The binder covers a mixed surface on a BMC domain-containing protein from Anaeroplasma: exposed strands with hydrophobic side chains, flanked by loops and helices rich in charged residues. The binder is an antibody Fv, and numbering runs sequentially along each chain. All structures and binding effects described here are predicted, not measured.

Target sequence: MEKIVLFSKESVDIDKIIDIELASDFGKYKRVIPAKWGVITILIYEEYYMRIESDLSVTIISDKRDSGTRVEVISAGGKKGMLAISAGAEKKAIMKVVDILKNEGFEVQED

Starting heavy and light chains: VH: QVQLQQPGAELVKPGASVKLSCKASGYISRYDLFHWVKQRPGHGLEWIGEIRPYNGRTNYNEKIQKKATLTADKSSSTAFMQLSSLTSEDSAVYYCARDHGGDYLDVWGAGTTVTVSS VL: DILLTQSPAILSVSPGERVSFSCRASQSVSASLHWYQQRTNGSPRLLIKYAMMLESGIPSRFSGSGSGTDFTLSINSVESEDIANYYCQQTFNLPYTFGSGTKLEIK

A model of the two together, with the target as the first chain:
């Protein structure tokens, strides 16, 4: 499981940006949870990776507030059995999303 | 504060095309989208589509036929909608509206009334 | 396409009364539902975003609730300036769709 956290000072909804740029065909889940302080959006994408013959899931959790937007990008899945490649695939899947967000002005944060 | 300026009216002939403009005054960020919404007399609101000027990406309501083409000029903060092969069913008010990336329309233009008549 | 059904088509109430507008979605839209007001000869105006969040500059007598398929817009004490058509809009799935609208009238 790989996780990267990003932040932007702009209060922005990232789900449309991610959805348009990622273009997954296998599965998508979206949940929007409004609160007094802002909006939490959860996006889950599943994509088949031929190299590991398995689906990987990428979970994106957006915490949007007036003060800014914090995004967690989490990847898990893949068959770990006899192939050590699944850890590299998880990192690569996360970095697709991370690169999209960095291009939109998000900065990676240390946890 | 963003304001959206639209021409008030367009009179066109059946079969012709018209290009509607929507000019934003004030700051337009890379996250902003322009939406277009149709309202026929005595009817509700119908979503036509959206465009993100930063990269030109569009989404259309596929059920409204390929009647509309959306473009944008980022340097002038202007969105355009071209309507082609006009019929009397295209007579309506056409609104543009700003989406600041949150998928809700927080600024609306005054609308352009398009009248298609011979 | 996600169909939004608003009922009733016309609400007629007295000044100062509480009124509620119903919007029902044909499938879950989570909280991606927004409410707009349109006065006669006017442009739509955003009231409520994401089912419950009041837009800046909108009077506090307006409120929203709901999630999934059933949504409600409420005015806790109707004023004459509230005479308008009210529309819900979902932005959960493309194409985005508007509800059929409810007209508010004052007796």
């Amino acid at each position: 499981m790989e996780k990267i956290v990003l932040f932007s000072k702009e209060s922005v909804d990232i789900d449309k940006i991610i959805d348009i740029e990622l273009a997954s065909d296998f599965g998508k889940y979206k949940r929007v949870i409004p609160a007094k302080w802002g909006v939490i959006t959860i996006l889950i994408y599943e994509e088949y990776y031929m190299r590991i013959e398995s689906d990987l899931s990428v979970t994106i959790i957006s915490d949007k507030r007036d003060s800014g937007t914090r995004v967690e990008v989490i990847s898990a899945g893949g068959k770990k059995g006899m192939l050590a490649i699944s850890a590299g695939a998880e990192k690569k899947a996360i970095m697709k999303v991370v690169d999209i967000l960095k291009n939109e002005g998000f900065e990676v944060q240390e946890d | 504060q963003v304001q959206l300026q639209q021409p008030g009216a367009e009179l066109v002939k059946p079969g012709a095309s018209v290009k509607l403009s929507c000019k934003a005054s004030g700051y337009i960020s890379r996250y902003d989208l322009f939406h277009w919404v149709k309202q026929r007399p005595g009817h509700g609101l119908e979503w036509i589509g959206e465009i993100r000027p930063y990269n030109g990406r569009t989404n259309y309501n596929e059920k409204i036929q390929k009647k509309a083409t959306l473009t944008a000029d980022k340097s002038s903060s202007t969105a355009f909608m071209q309507l082609s092969s006009l019929t009397s069913e295209d007579s309506a008010v056409y609104y543009c509206a700003r989406d600041h990336g949150g998928d809700y329309l927080d600024v609306w233009g005054a609308g352009t009334t398009v009248t298609v008549s011979s | 396409d996600i169909l939004l059904t608003q009922s009733p088509a016309i609400l007629s109430v007295s000044p100062g009364e509480r009124v509620s507008f119903s919007c029902r979605a044909s499938q879950s839209v989570s909280a991606s539902l927004h409410w707009y007001q349109q006065r006669t000869n006017g442009s739509p105006r955003l009231l409520i975003k994401y089912a419950m969040m009041l837009e800046s500059g909108i009077p506090s007598r307006f409120s929203g609730s709901g999630s999934g398929t059933d949504f409600t817009l409420s005015i806790n004490s109707v004023e004459s300036e509230d005479i308008a058509n009210y529309y819900c809009q979902q932005t959960f799935n493309l194409p985005y769709t508007f509800g059929s609208g409810t007209k508010l009238e004052i007796k």

At the outset, heavy Glu50, Asp99 and Asp103 form salt bridges with target Lys16, while heavy Arg30, Tyr31 and Arg52 gather around target Glu104. The light chain lies over target Lys30, Val32 and Pro34. Each design is built on, and compared with, the best one so far, the template.

The first design carries light A31G, in CDR-L1, and is computed to be favorable. Alanine rested against target Val32 and Pro34; glycine instead makes a main-chain hydrogen bond with Val32, while light Tyr50 picks up Pro34. Losing the methyl group may let the loop settle closer to the strand. This design becomes the template.

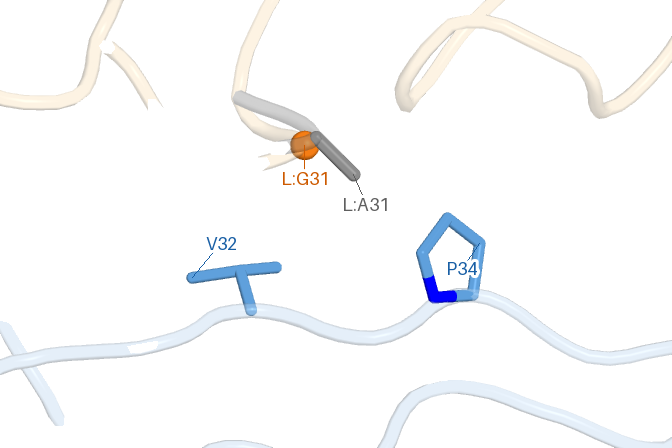
Light A31G beside target Val32 and Pro34, with the old side chain gray, the new one orange and target residues blue. Each close-up shows one of several predicted models, with close polar atoms joined by dashes; the text follows the consensus of the predictions, so the two can differ.

Heavy D103S with light F92D is strongly disfavored by the calculation. In CDR-H3, serine removes a like-charge clash with target Asp15 but gives up the salt bridge to Lys16. In CDR-L3, Phe92 lay against target Lys30 and shared a backbone hydrogen bond with it, whereas aspartate hardly reaches it. A nearby opposite charge seems a poor substitute for the ring, though either mutation could be responsible.

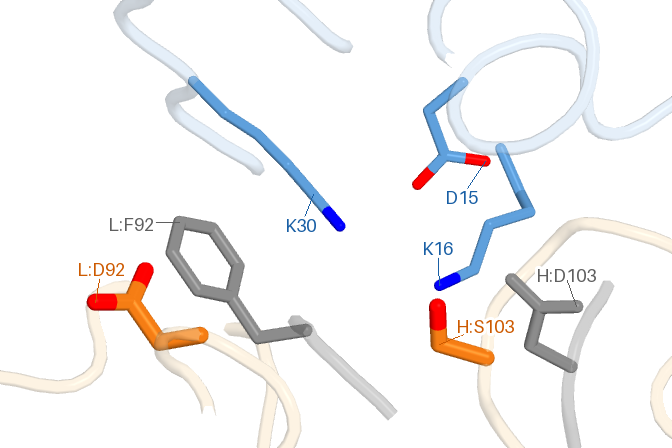
Heavy D103S and light F92D with target Asp15, Lys16 and Lys30.

Combining light S30L and G31V is computed to be highly unfavorable. Both original residues hydrogen-bonded to the backbone of target Val32. The mutant cannot be placed reliably, so there are no new contacts to read, but branched side chains plausibly crowd this close approach.

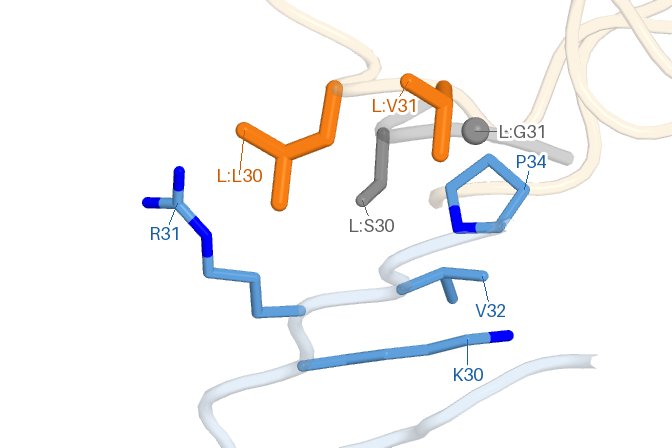
Light S30L and G31V with target Lys30, Arg31, Val32 and Pro34.

Heavy L33F together with heavy D103T is favored by the calculation. Leu33, in CDR-H1, only grazed target Lys16 in the template, whereas phenylalanine lies against both Lys16 and Ile20. Threonine sits loosely by target Asp13 and Lys16, losing the salt bridge along with the repulsion from Asp15, and light Tyr96 loses its hydrogen bond to Lys16. Fuller packing, charge relief or both may explain the gain. Both mutations enter the template.

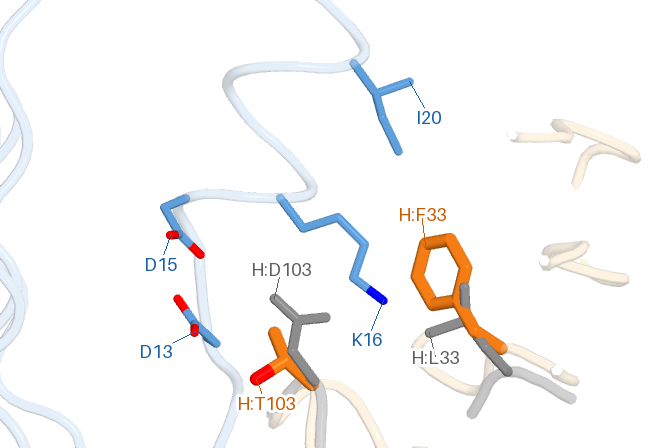
Heavy D103T and L33F with target Asp13, Asp15, Lys16 and Ile20.

Next come heavy Y31N and G102P, a pair computed to be unfavorable. Tyr31 spanned target Glu10, Val12, Ile17 and Glu104, hydrogen-bonding to the Glu104 backbone; asparagine retains only Val12. Proline makes firmer contact with target Lys64 than glycine did, and heavy Thr103 gains a hydrogen bond to Asp13, but apparently these do not make up for the ring.

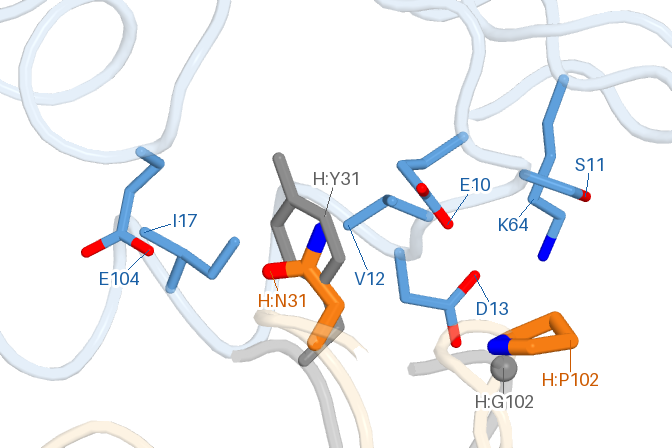
Heavy Y31N and G102P with target Glu10, Val12, Asp13, Ile17, Lys64 and Glu104.

The reversion light G31A is computed to be about neutral. Alanine trades the main-chain hydrogen bond for its old contacts with target Val32 and Pro34. Glycine's earlier advantage therefore seems to depend on the surrounding sequence. The template keeps glycine.

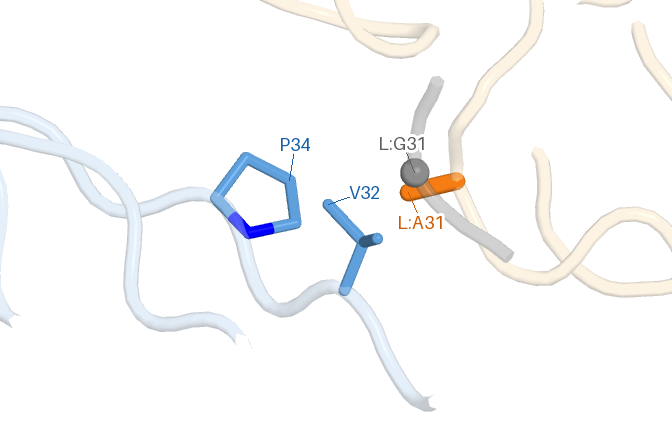
Light G31A beside target Val32 and Pro34.

The calculation strongly disfavors heavy R57M with light S30Y. Methionine, in CDR-H2, meets target Ile20 more fully than arginine did. Tyrosine, however, turns to target Tyr29, abandoning serine's hydrogen bond and contact with Val32, and other light-chain contacts with Val32, Ala35 and Val39 disappear. The bulky ring may be displacing the light chain.

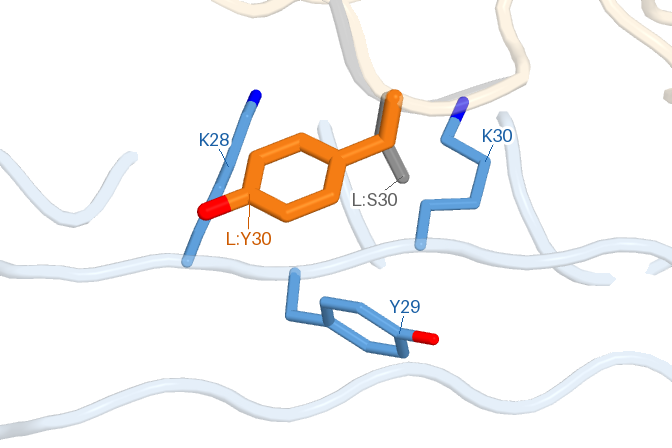
Light S30Y with target Lys28, Tyr29 and Lys30, the old binder laid onto the new pose.

A design with heavy H100R and light Y50N is computed to be very unfavorable. His100 only skirted target Glu10 and Val12, and arginine finds no lasting partner. Tyr50, in CDR-L2, hydrogen-bonded to target Asp13 and covered Val32, Pro34 and Val39; asparagine keeps only Pro34. The main-chain bond from light Gly31 also goes, suggesting that the ring helps seat the neighboring loop.

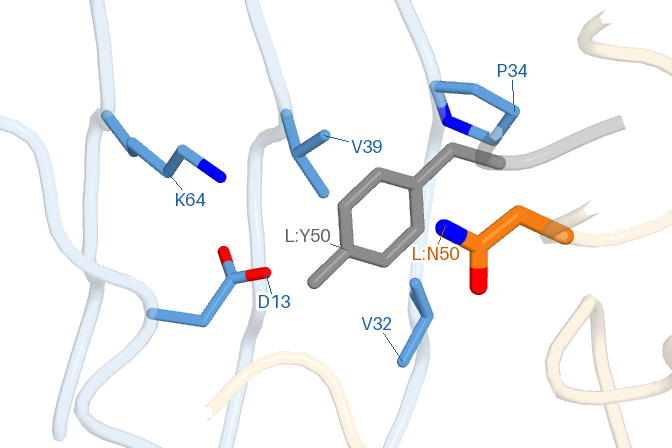
Light Y50N with target Asp13, Val32, Pro34, Val39 and Lys64.

Heavy F33M plus light G31I is disfavored by the calculation. Methionine preserves the contacts with target Lys16 and Ile20. Isoleucine touches target Val32 and Pro34 but forfeits the main-chain bond, while light Tyr50 leaves Pro34 and light Met52 leaves Ala35. Crowding at the strand is the likelier cause, despite new CDR-H2 contacts with target Glu21.

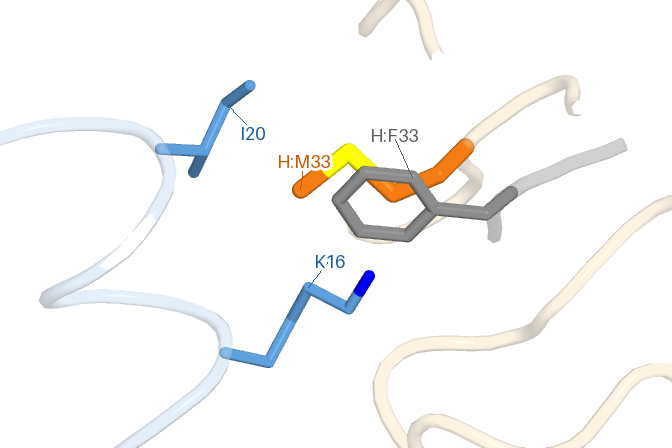
Heavy F33M beside target Lys16 and Ile20.

On its own, heavy F33E makes little computed difference. Glutamate replaces the ring's contacts with target Lys16 and Ile20 by a salt bridge to Lys16. Light Tyr96 regains its hydrogen bond to that lysine, but heavy Arg57 comes close to its like charge. These effects appear to cancel, and Phe33 stays.

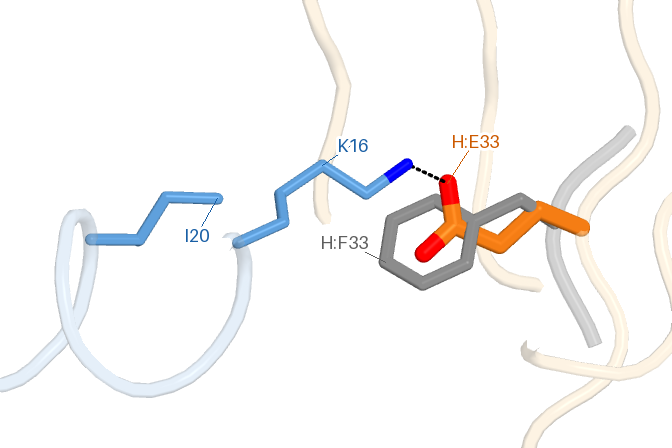
Heavy F33E beside target Lys16 and Ile20.

For heavy N59Y with light G31T, the computed effect is strongly unfavorable. Tyrosine, in CDR-H2, lies against target Ile20, which asparagine only brushed. Threonine hydrogen-bonds to the Val32 backbone, but glycine's main-chain pairing is gone, as are the bonds from light Ser30 to Val32 and heavy Gly101 to Asp13. The binder seems to shift, and new contacts at target Lys16 and Glu21 do not compensate.

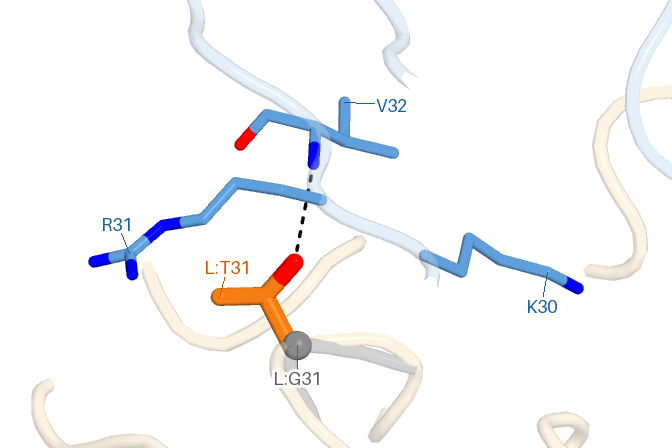
Light G31T with target Lys30, Arg31 and Val32, the old binder laid onto the new pose.

Heavy Y31N, now paired with light G31R, is heavily disfavored by the calculation. No dependable pose emerges. Presumably it is costly to remove the ring beside target Val12 and Glu104 while putting a long, charged side chain where glycine met Val32.

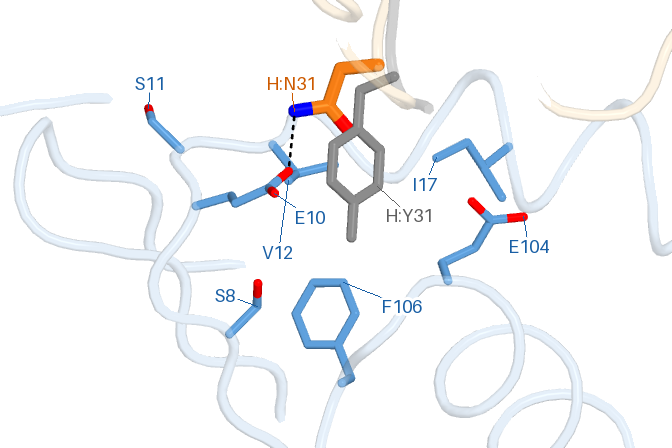
Heavy Y31N among target Ser8, Glu10, Ser11, Val12, Ile17, Glu104 and Phe106.

Light S32N and F92D together are computed to be markedly unfavorable. Asparagine makes more contact with target Val32 than serine did. Aspartate keeps the backbone hydrogen bond to target Lys30 but loses the ring's packing against Lys30 and Val32, and heavy Gly101 lets go of Asp13. Both designs containing F92D fare badly, which implicates it without isolating it.

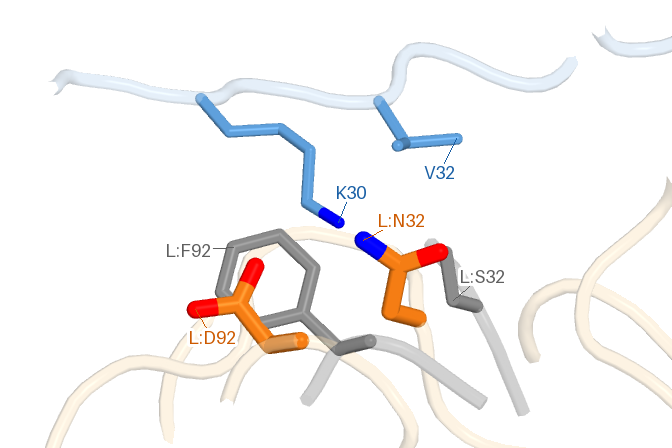
Light F92D and S32N with target Lys30 and Val32.

With heavy F33Y, the calculation shows essentially no change. Tyrosine stays against target Lys16 but leaves Ile20, so that contact looks dispensable. The template is unchanged.

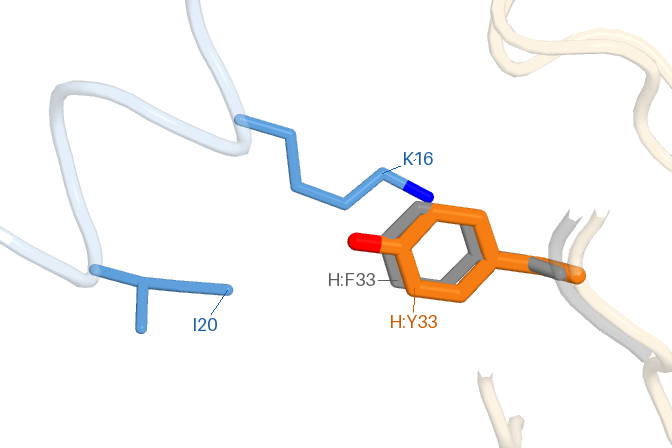
Heavy F33Y beside target Lys16 and Ile20.

Heavy G102S with light M52I is computed to be favorable. Serine hydrogen-bonds to target Lys64, which glycine scarcely touched, while isoleucine, in CDR-L2, keeps methionine's contacts with Pro34 and Ala35. Heavy Thr103 gains a backbone hydrogen bond to Asp13 and light Tyr96 bonds to Lys16 again, although heavy Phe33 leaves Ile20. The added hydrogen bonds offer an explanation, but isoleucine's fit may also contribute. Both mutations are kept.

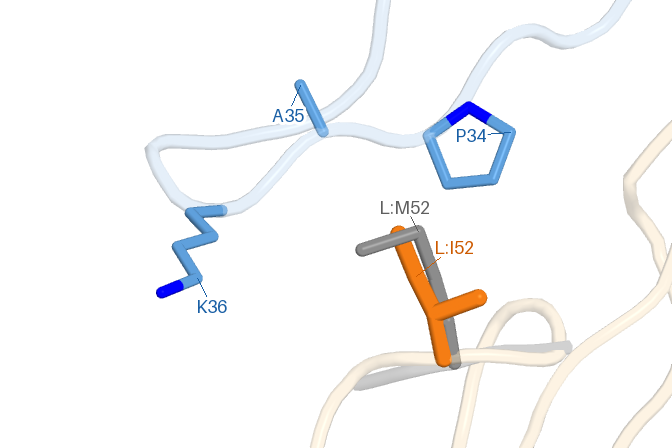
Light M52I with target Pro34, Ala35 and Lys36.

This is the best design overall, carrying heavy L33F, G102S and D103T with light A31G and M52I. The calculation strongly favors it over the start, and its interface is predicted with confidence.

Final sequences: VH: QVQLQQPGAELVKPGASVKLSCKASGYISRYDFFHWVKQRPGHGLEWIGEIRPYNGRTNYNEKIQKKATLTADKSSSTAFMQLSSLTSEDSAVYYCARDHGSTYLDVWGAGTTVTVSS VL: DILLTQSPAILSVSPGERVSFSCRASQSVSGSLHWYQQRTNGSPRLLIKYAIMLESGIPSRFSGSGSGTDFTLSINSVESEDIANYYCQQTFNLPYTFGSGTKLEIK

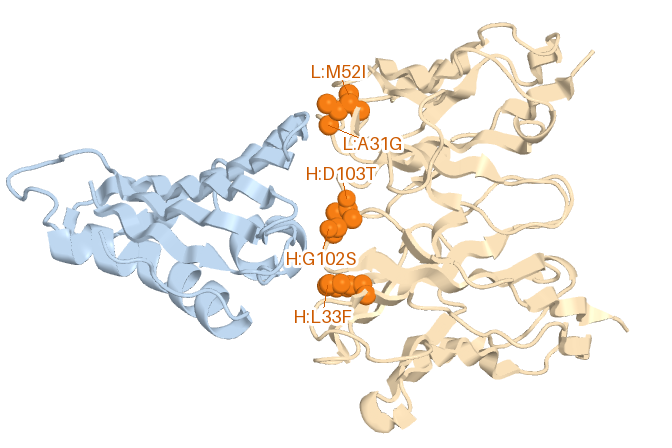
The final complex, with the target pale blue, the binder pale orange and side chains that differ from the start as orange spheres.

Along the target strand at Val32, the predictions favor small residues that allow a close approach: serine at light 30 and glycine or alanine at light 31. Around them they favor aromatic cover from light Tyr50 and Phe92, with hydrophobic side chains at light 52 and 53 over target Pro34, Ala35 and Val39.

Target Lys16 is held by heavy Glu50 and Asp99 and light Tyr96, none of which is varied here, and neighboring heavy 33 accepts phenylalanine, tyrosine or glutamate about equally. Heavy Tyr31 covers target Glu10 and Val12, with heavy Arg52 pairing with Glu104. Near target Asp13 and Lys64, the favored CDR-H3 offers backbone hydrogen bonds and small, neutral hydroxyl side chains at heavy 102 and 103.

The predictions argue against larger side chains at light 30 and 31, and against replacing heavy Tyr31, light Tyr50 or light Phe92 with short polar residues. Each of those mutations comes paired with another, so the pattern is firmer than the case against any single one.